Side-chain substitutions in a minibinder against a BMC domain protein

The target is a BMC domain-containing protein from Bacillota, a member of the family known for forming the shells of bacterial microcompartments.

Target sequence, which may be one domain of the full protein: MGQAYGFFEIPSVTAAVVAVDIMCKTAEVEMVTWEKKLGGRLVTIIIRGDVSAVTQAIETAAANGIKKPVAYVVIPSPHEEVLKLVNNSANRIA

Starting binder, a three-helix design of 66 residues: SEEEKLRILGQILARWELGDAVESKEIDDEEKVKEAIKKFGSMPYKSIEEMIKIIKEAKKELEEEQ

In silico complex, binder last:
């Protein structure tokens, strides 16, 4: 069975670290990877877990973080091409 | 809605893939990357397959310009 994936994009590394802390304290989710772009000025966090846990983690971090996210979305069962992109990122930081 | 989710995902992945192209270069051309990300991140995608194809083609174009 596939897990839900949460994508959370925020405009600084510091804000991203705070957001991940909130996500992990809010629900049982696993950080899959993150991508730091534009010299750390654009960070995308990817988490996974049950759809309700991922949704709660993402929404709580969006509401309670130190900066407003650029975008976020929860995808209950990502297309295989999306998963390839996520897995390539995860492999690069492993 | 599913349409909104697809649009948001496409914008995130466009910024992901196009930003990756800039990170692979030693040239500081952030304004070009920002413009490309804005353009492709706002396009109305009809399917996940179309979205991925368009983003990959945009990434190749950007890498070839440098």
């Amino acid at each position: 069975m596939g897990q839900a994936y949460g994508f959370f994009e925020i405009p600084s590394v510091t804000a991203a670290v705070v957001a991940v802390d909130i996500m992990c304290k809010t629900a049982e989710v696993e950080m899959v990877t993150w991508e730091k772009k534009l010299g750390g000025r654009l960070v995308t966090i990817i988490i996974r877990g049950d759809v309700s846990a991922v949704t709660q983690a993402i929404e709580t971090a969006a509401a309670n973080g130190i900066k407003k996210p650029v975008a976020y979305v929860v995808i209950p069962s990502p297309h295989e091409e999306v998963l390839k992109l996520v897995n390539n990122s995860a492999n690069r930081i492993a | 809605s599913e349409e909104e989710k697809l649009r948001i995902l496409g914008q995130i992945l466009a910024r992901w893939e196009l930003g990756d192209a800039v990170e692979s270069k030693e040239i500081d051309d952030e304004e070009k990357v920002k413009e490309a990300i804005k353009k492709f991140g706002s396009m109305p995608y009809k399917s996940i397959e179309e979205m991925i194809k368009i983003i990959k083609e945009a990434k190749k174009e950007l890498e070839e310009e440098q």

The site spans strands of the target and a neighboring helix. It offers nonpolar side chains, including F7, V73, I75, V82 and L85, along with the charges of E9, E35, K37 and R41 and a loop carrying L38 and G39. The binder meets it mainly through helix 1, while helix 3 lies near target H79 and E81.

All structures and changes in binding described here are computed, not measured. Each mutant is made from, and compared with, the best design so far, called the reference. Substitutions are always in the binder.

1. E23D, in helix 1, leaves the binder with about the same predicted stickiness toward the target. The original glutamate rests against target K37 and hydrogen-bonds to the backbone of L38 and G39. Aspartate, one methylene shorter, keeps the K37 and L38 contacts but gives up G39. Elsewhere, binder D20 settles against target K37 and binder I52 against target V82, which may offset the loss. The starting design remains the reference.

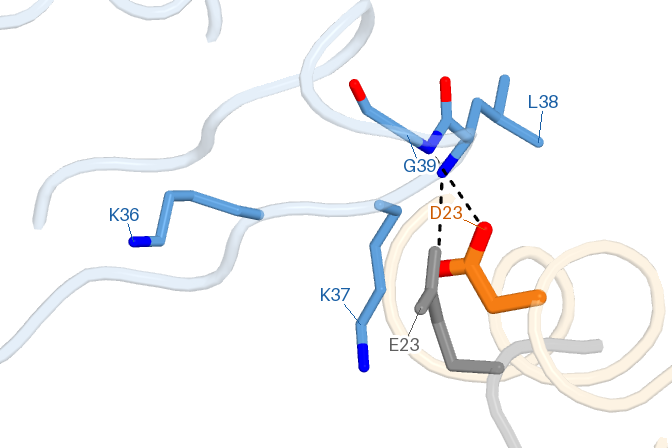
Binder substitution E23D, with the old side chain in gray, the new one in orange, and target K36, K37, L38 and G39 in blue. Each close-up shows one of several predicted models, with close polar atoms joined by dashes; the discussion ignores those that don't recur across predictions.

2. L9R and R15K in helix 1, with I52V in helix 3, have a strongly unfavorable effect on predicted binding. In the reference, binder L9 sits on target F7, V73 and I75, binder R15 touches target L42 and forms a salt bridge with E9, and binder I52 lies against target E81. The mutant cannot be placed reliably on the target. Putting arginine's charge on a nonpolar patch is a plausible cause, but the three effects cannot be separated. None of the substitutions is kept.

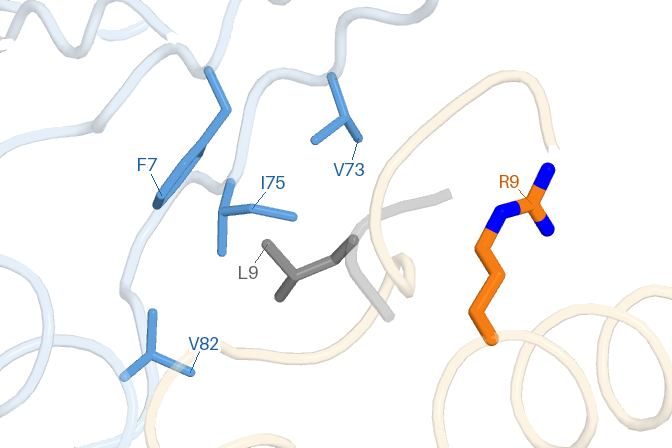
L9R, with the mutant laid onto the reference pose, beside target F7, V73, I75 and V82.

3. With I8Y and E23W in helix 1 and E49H in helix 3, predicted binding moves downward. Beforehand, binder I8 touches target V73, binder E23 bonds to the target's L38–G39 backbone, and binder E49 hydrogen-bonds to target H79. The mutant's pose is uncertain, so its contacts are unknown. Tryptophan cannot accept hydrogen bonds as a carboxylate does, and the new rings may fit poorly, though either explanation is an inference. The reference stands.

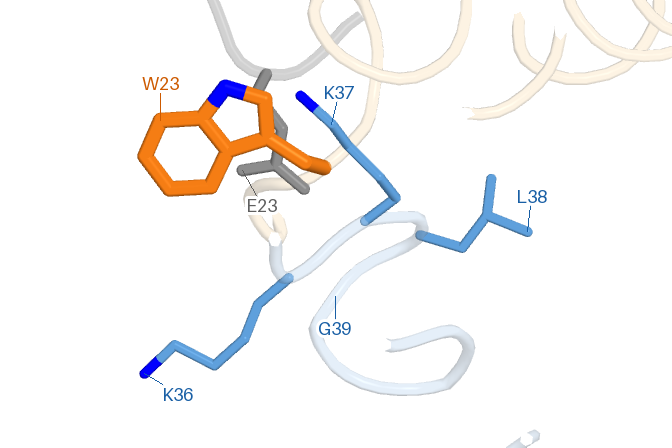
E23W and target K36, K37, L38 and G39.

4. Modelled binding by the I48T mutant resembles that of the reference. This helix 3 position leans on target H79 whether it holds isoleucine or the smaller, more polar threonine, which suggests that the contact does not need a large hydrophobic group. Binder E17 also reaches target L85, and binder I52 reaches target V82, without a net benefit. I48T is not carried forward.

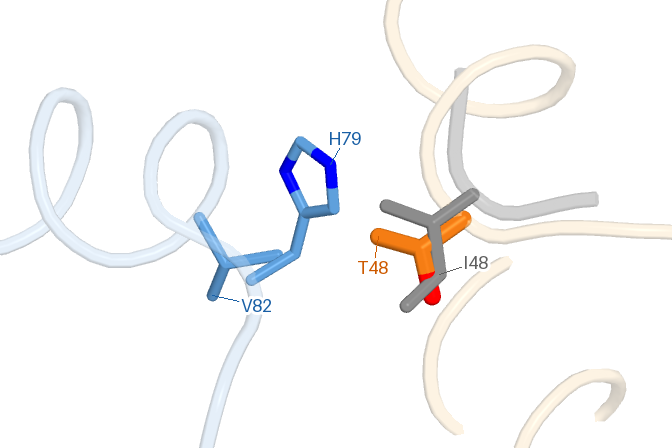
I48T beside target H79 and V82.

5. As far as predicted binding goes, combining I12R and W16H in helix 1 with K56N in helix 3 is severely detrimental. In the reference, binder I12 covers target A71 and Y72, binder W16 spans target E35, I46, V86 and S89, and binder K56 pairs with target E81. No dependable pose emerges for the mutant. A charge at position 12 and a smaller ring at 16 probably disrupt the nonpolar center of the interface, although removing the charge at 56 could also contribute. All three are discarded.

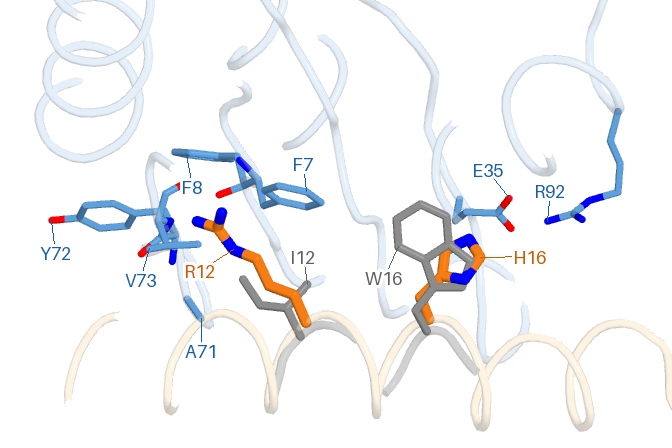
W16H and I12R, laid onto the reference pose, with target F7, F8, E35, A71, Y72, V73 and R92.

6. G19Y, in helix 1, is predicted to render the binder much stickier toward the target. Glycine has no side chain and only grazes target K37, whereas tyrosine lies against K37, L38 and L42. The ring appears to fill vacant space, where leucines and the hydrocarbon stem of a lysine make suitable neighbors. Binder E17 also gains contact with target L85, and binder E30 with target L38. This mutant becomes the reference.

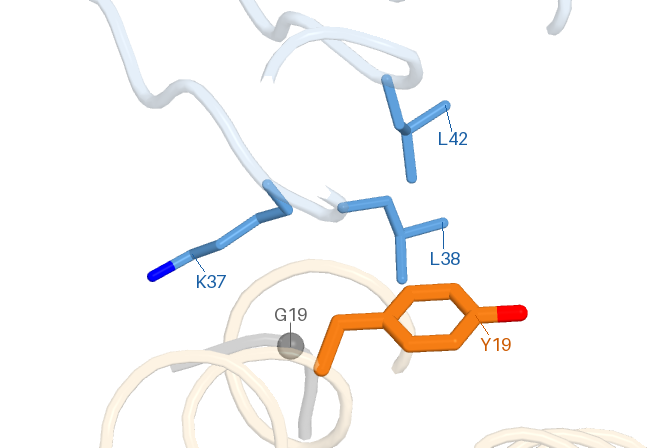
G19Y with target K37, L38 and L42.

7. V22Y, about one turn farther along helix 1, has an unfavorable effect on computed binding. Valine makes no consistent target contact in this reference, and tyrosine reaches target L38. However, binder E30 loses both its contact with L38 and its salt bridge to target R41. Binder E17 also leaves target L85, while binder I52 gains target V82. The ring may displace E30, in which case its new contact costs more than it brings. V22 is retained.

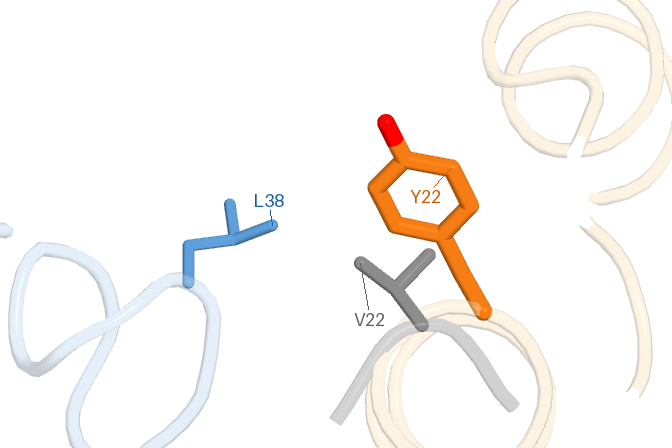
V22Y and target L38.

8. With E23D in helix 1, G41E in helix 2 and I52L in helix 3, predicted binding moves sharply upward. Binder D23 keeps the hydrogen bond to the backbone of target L38 and adds a contact with K37 that E23 lacks in this reference. Binder L52 rests on target E81, which isoleucine only brushes. Binder position 41 has no stable target contact in either form, and binder L13 loosens from target L85. A closer fit at 23 or 52 could explain the gain, as could a steadier helix once glycine is replaced, but this mutant isolates none of them. All three pass into the new reference.

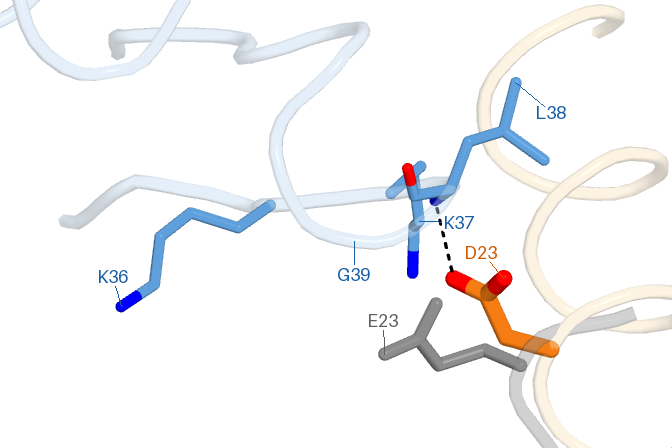
E23D beside target K36, K37, L38 and G39.

9. Predicted binding by the mutant carrying K5A in helix 1 and K56R and A58T in helix 3 surpasses that of the reference. Binder K5 lies against target V73, while alanine only skims V73, V74 and I75. Binder K56 has no lasting target contact by this stage, and arginine comes just within reach of target L85. Position 58 stays out of the interface. These contacts do not explain the improvement. The three substitutions are carried forward together.

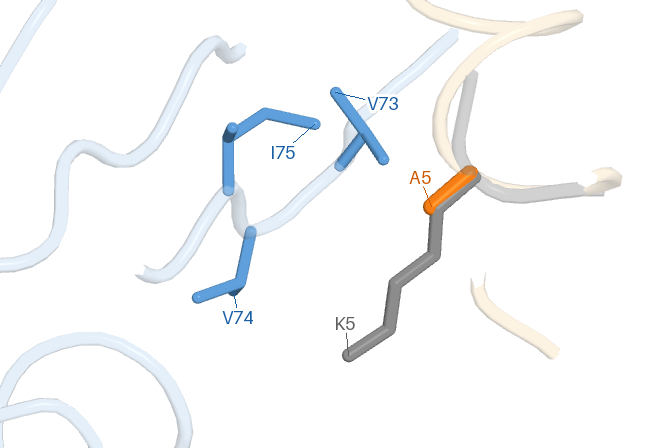
K5A with target V73, V74 and I75.

10. For modelled binding, E17N in helix 1 is neutral. Glutamate and asparagine both make only glancing contact with target L85. The position seems peripheral enough that removing its charge matters little, and the reference is unchanged.

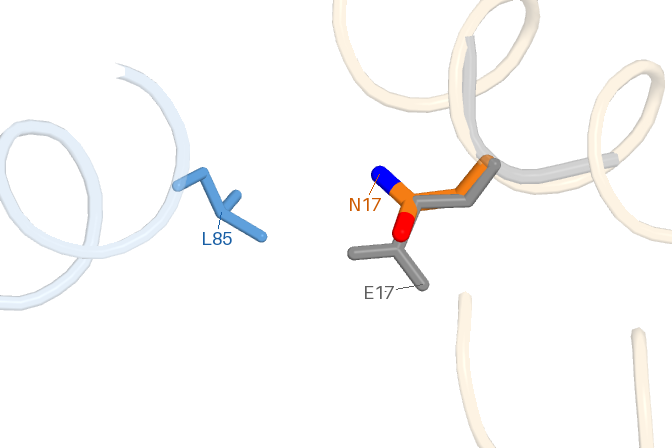
E17N and target L85.

11. D23E, which restores the starting residue in helix 1, is predicted to make the binder less sticky. Both acids touch target K37 and hydrogen-bond to the backbone of L38, but with glutamate, binder V22 and E30 lose their contacts with target L38. The longer side chain may shift how the binder sits against this loop. Because the two acids are about equivalent in mutant 1, the preference appears to depend on the substitutions acquired since, perhaps the nearby G19Y. D23 stays.

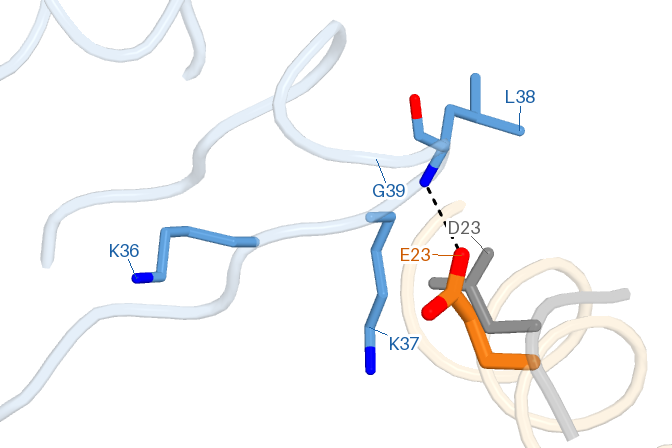
D23E with target K36, K37, L38 and G39.

12. D23I, E30D and I48Q, one in each helix, have a strongly unfavorable predicted effect. Isoleucine at 23 cannot form the side-chain hydrogen bond and loses hold of target K37 and L38. The shorter D30 only grazes target L38 and R41, and its salt bridge disappears. Binder Q48, by contrast, keeps target H79 and V82, adds P78, and bonds to the backbone of S77 and H79. Contacts also shift along helix 1. The losses around the target's L38 loop probably outweigh the gains, although no single substitution can be blamed. The set is dropped.

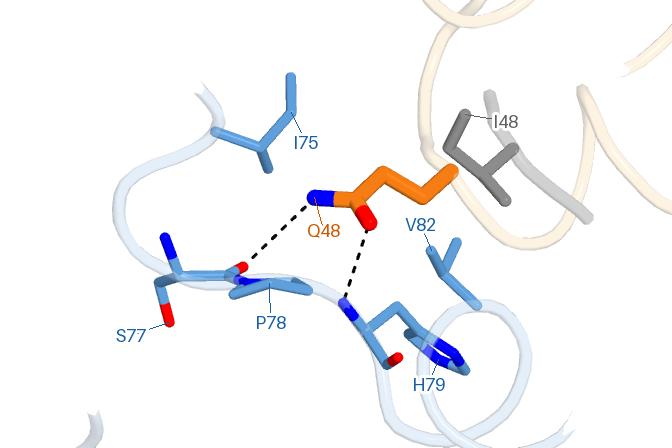
I48Q with target I75, S77, P78, H79 and V82.

13. R15V and D23E in helix 1, with L52K in helix 3, send predicted binding steeply downward. The mutant has no trustworthy pose, so only the old contacts offer guidance. Valine cannot reproduce the salt bridge from binder R15 to target E9, and D23E is already unfavorable alone in mutant 11. Binder L52 touches target E81 and L85 only lightly in this reference. Loss of the arginine is a reasonable suspect for the larger drop, but L52K may share in it. The reference is kept.

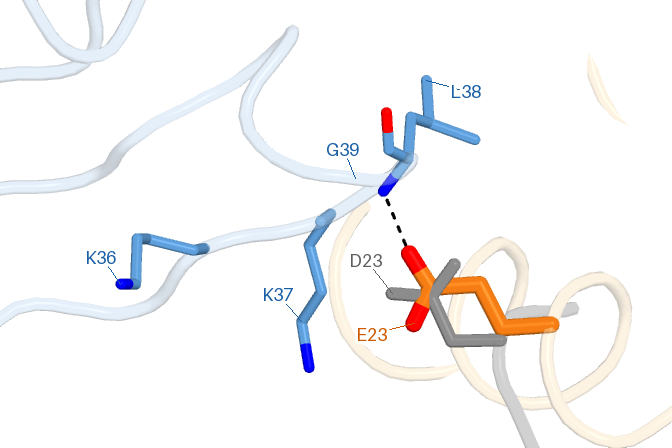
D23E near target K36, K37, L38 and G39.

14. Computed binding by the I48A mutant is similar to that of the reference. In helix 3, alanine keeps the contact with target H79 and gives up V82, while binder W16 gains target V86. Together with I48T, this suggests that bulk at position 48 contributes little even though it lies in the interface. I48 remains in the reference.

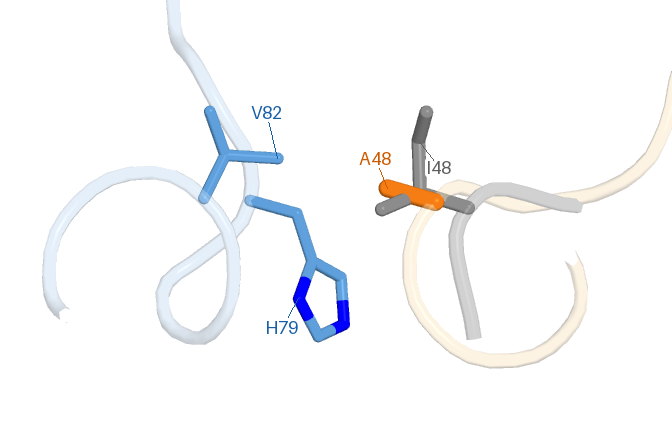
I48A beside target H79 and V82.

15. Where predicted binding is concerned, I8F in helix 1 is highly detrimental. Both side chains meet target V73, but their neighbors rearrange. Binder L9 trades target V82 for V73, binder I12 gains target F7 and E9, and binder V22 loses target L38. The broad ring may shift helix 1 along its length, though the contacts alone do not account for so large a drop. I8F is not kept.

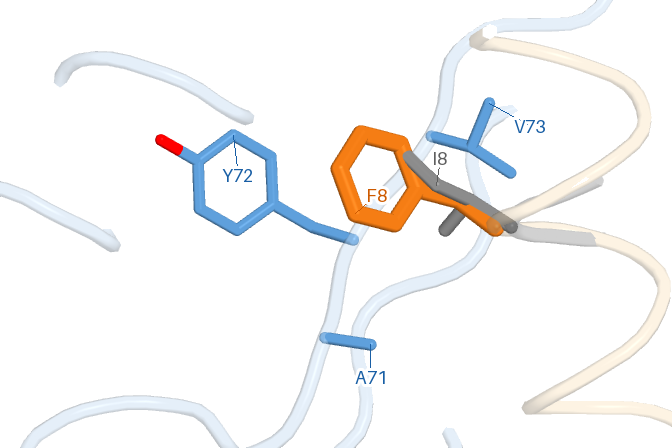
I8F with target A71, Y72 and V73.

16. L13V and D20W in helix 1, with R56F in helix 3, are expected to leave the binder less sticky. Binder V13 rests on target L85, which leucine only brushes, and F56 loses arginine's slight contact with that residue. Binder W20 lies against target K37 and R92. It removes the close approach of like charges between D20 and target E35, but also the salt bridge to K37. That trade may be a poor one, although the other two substitutions are not ruled out. None is adopted.

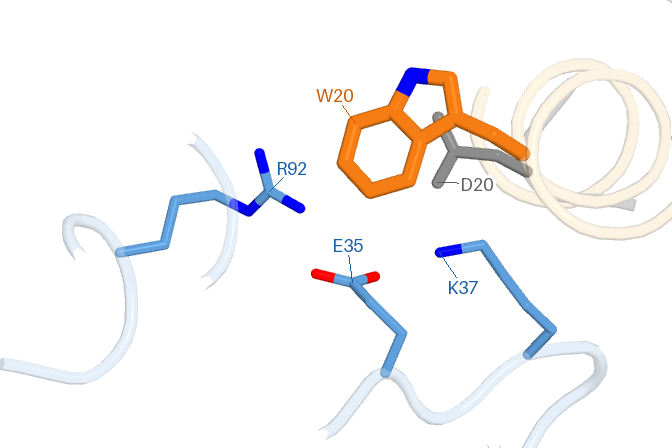
D20W with target E35, K37 and R92.

The best design overall is mutant 9, which carries K5A, G19Y, E23D, G41E, I52L, K56R and A58T. It is predicted to bind far better than the starting design, and its interface is modelled with confidence.

Final sequence: SEEEALRILGQILARWELYDAVDSKEIDDEEKVKEAIKKFESMPYKSIEEMLKIIRETKKELEEEQ

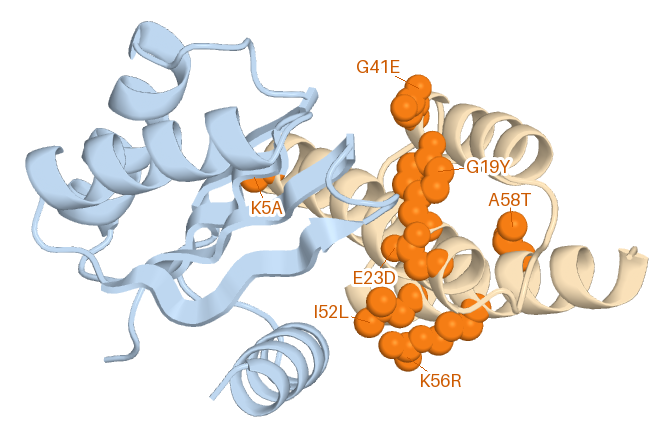
The final complex, with the target in pale blue, the binder in pale orange, and side chains that differ from the start as orange spheres.

Against this target, the predictions favor a binder whose first helix presents a nonpolar face. Binder I8, L9 and I12 cover target F7, A71, V73, I75 and V82, while binder W16 reaches from target I46 to L85. Tyrosine at binder position 19, against target K37, L38 and L42, gives the clearest predicted gain from one substitution. Aromatic bulk is not a general remedy, however, since phenylalanine at 8 and tyrosine at 22 each fare worse than the smaller branched residues they replace.

Around that face, the favored design pairs binder R15 with target E9, binder D20 with target K37, and binder E30 with target R41. A short acid at binder position 23 bonds to the backbone of target L38. Mutants that disturb these salt bridges or put a charge at 9 or 12 are predicted to bind less well, although each carries other substitutions too. Binder position 17 tolerates asparagine, and 48 tolerates smaller side chains. Changes that pull binder V22, D23 or E30 away from target L38 are best avoided, even when they add contacts elsewhere.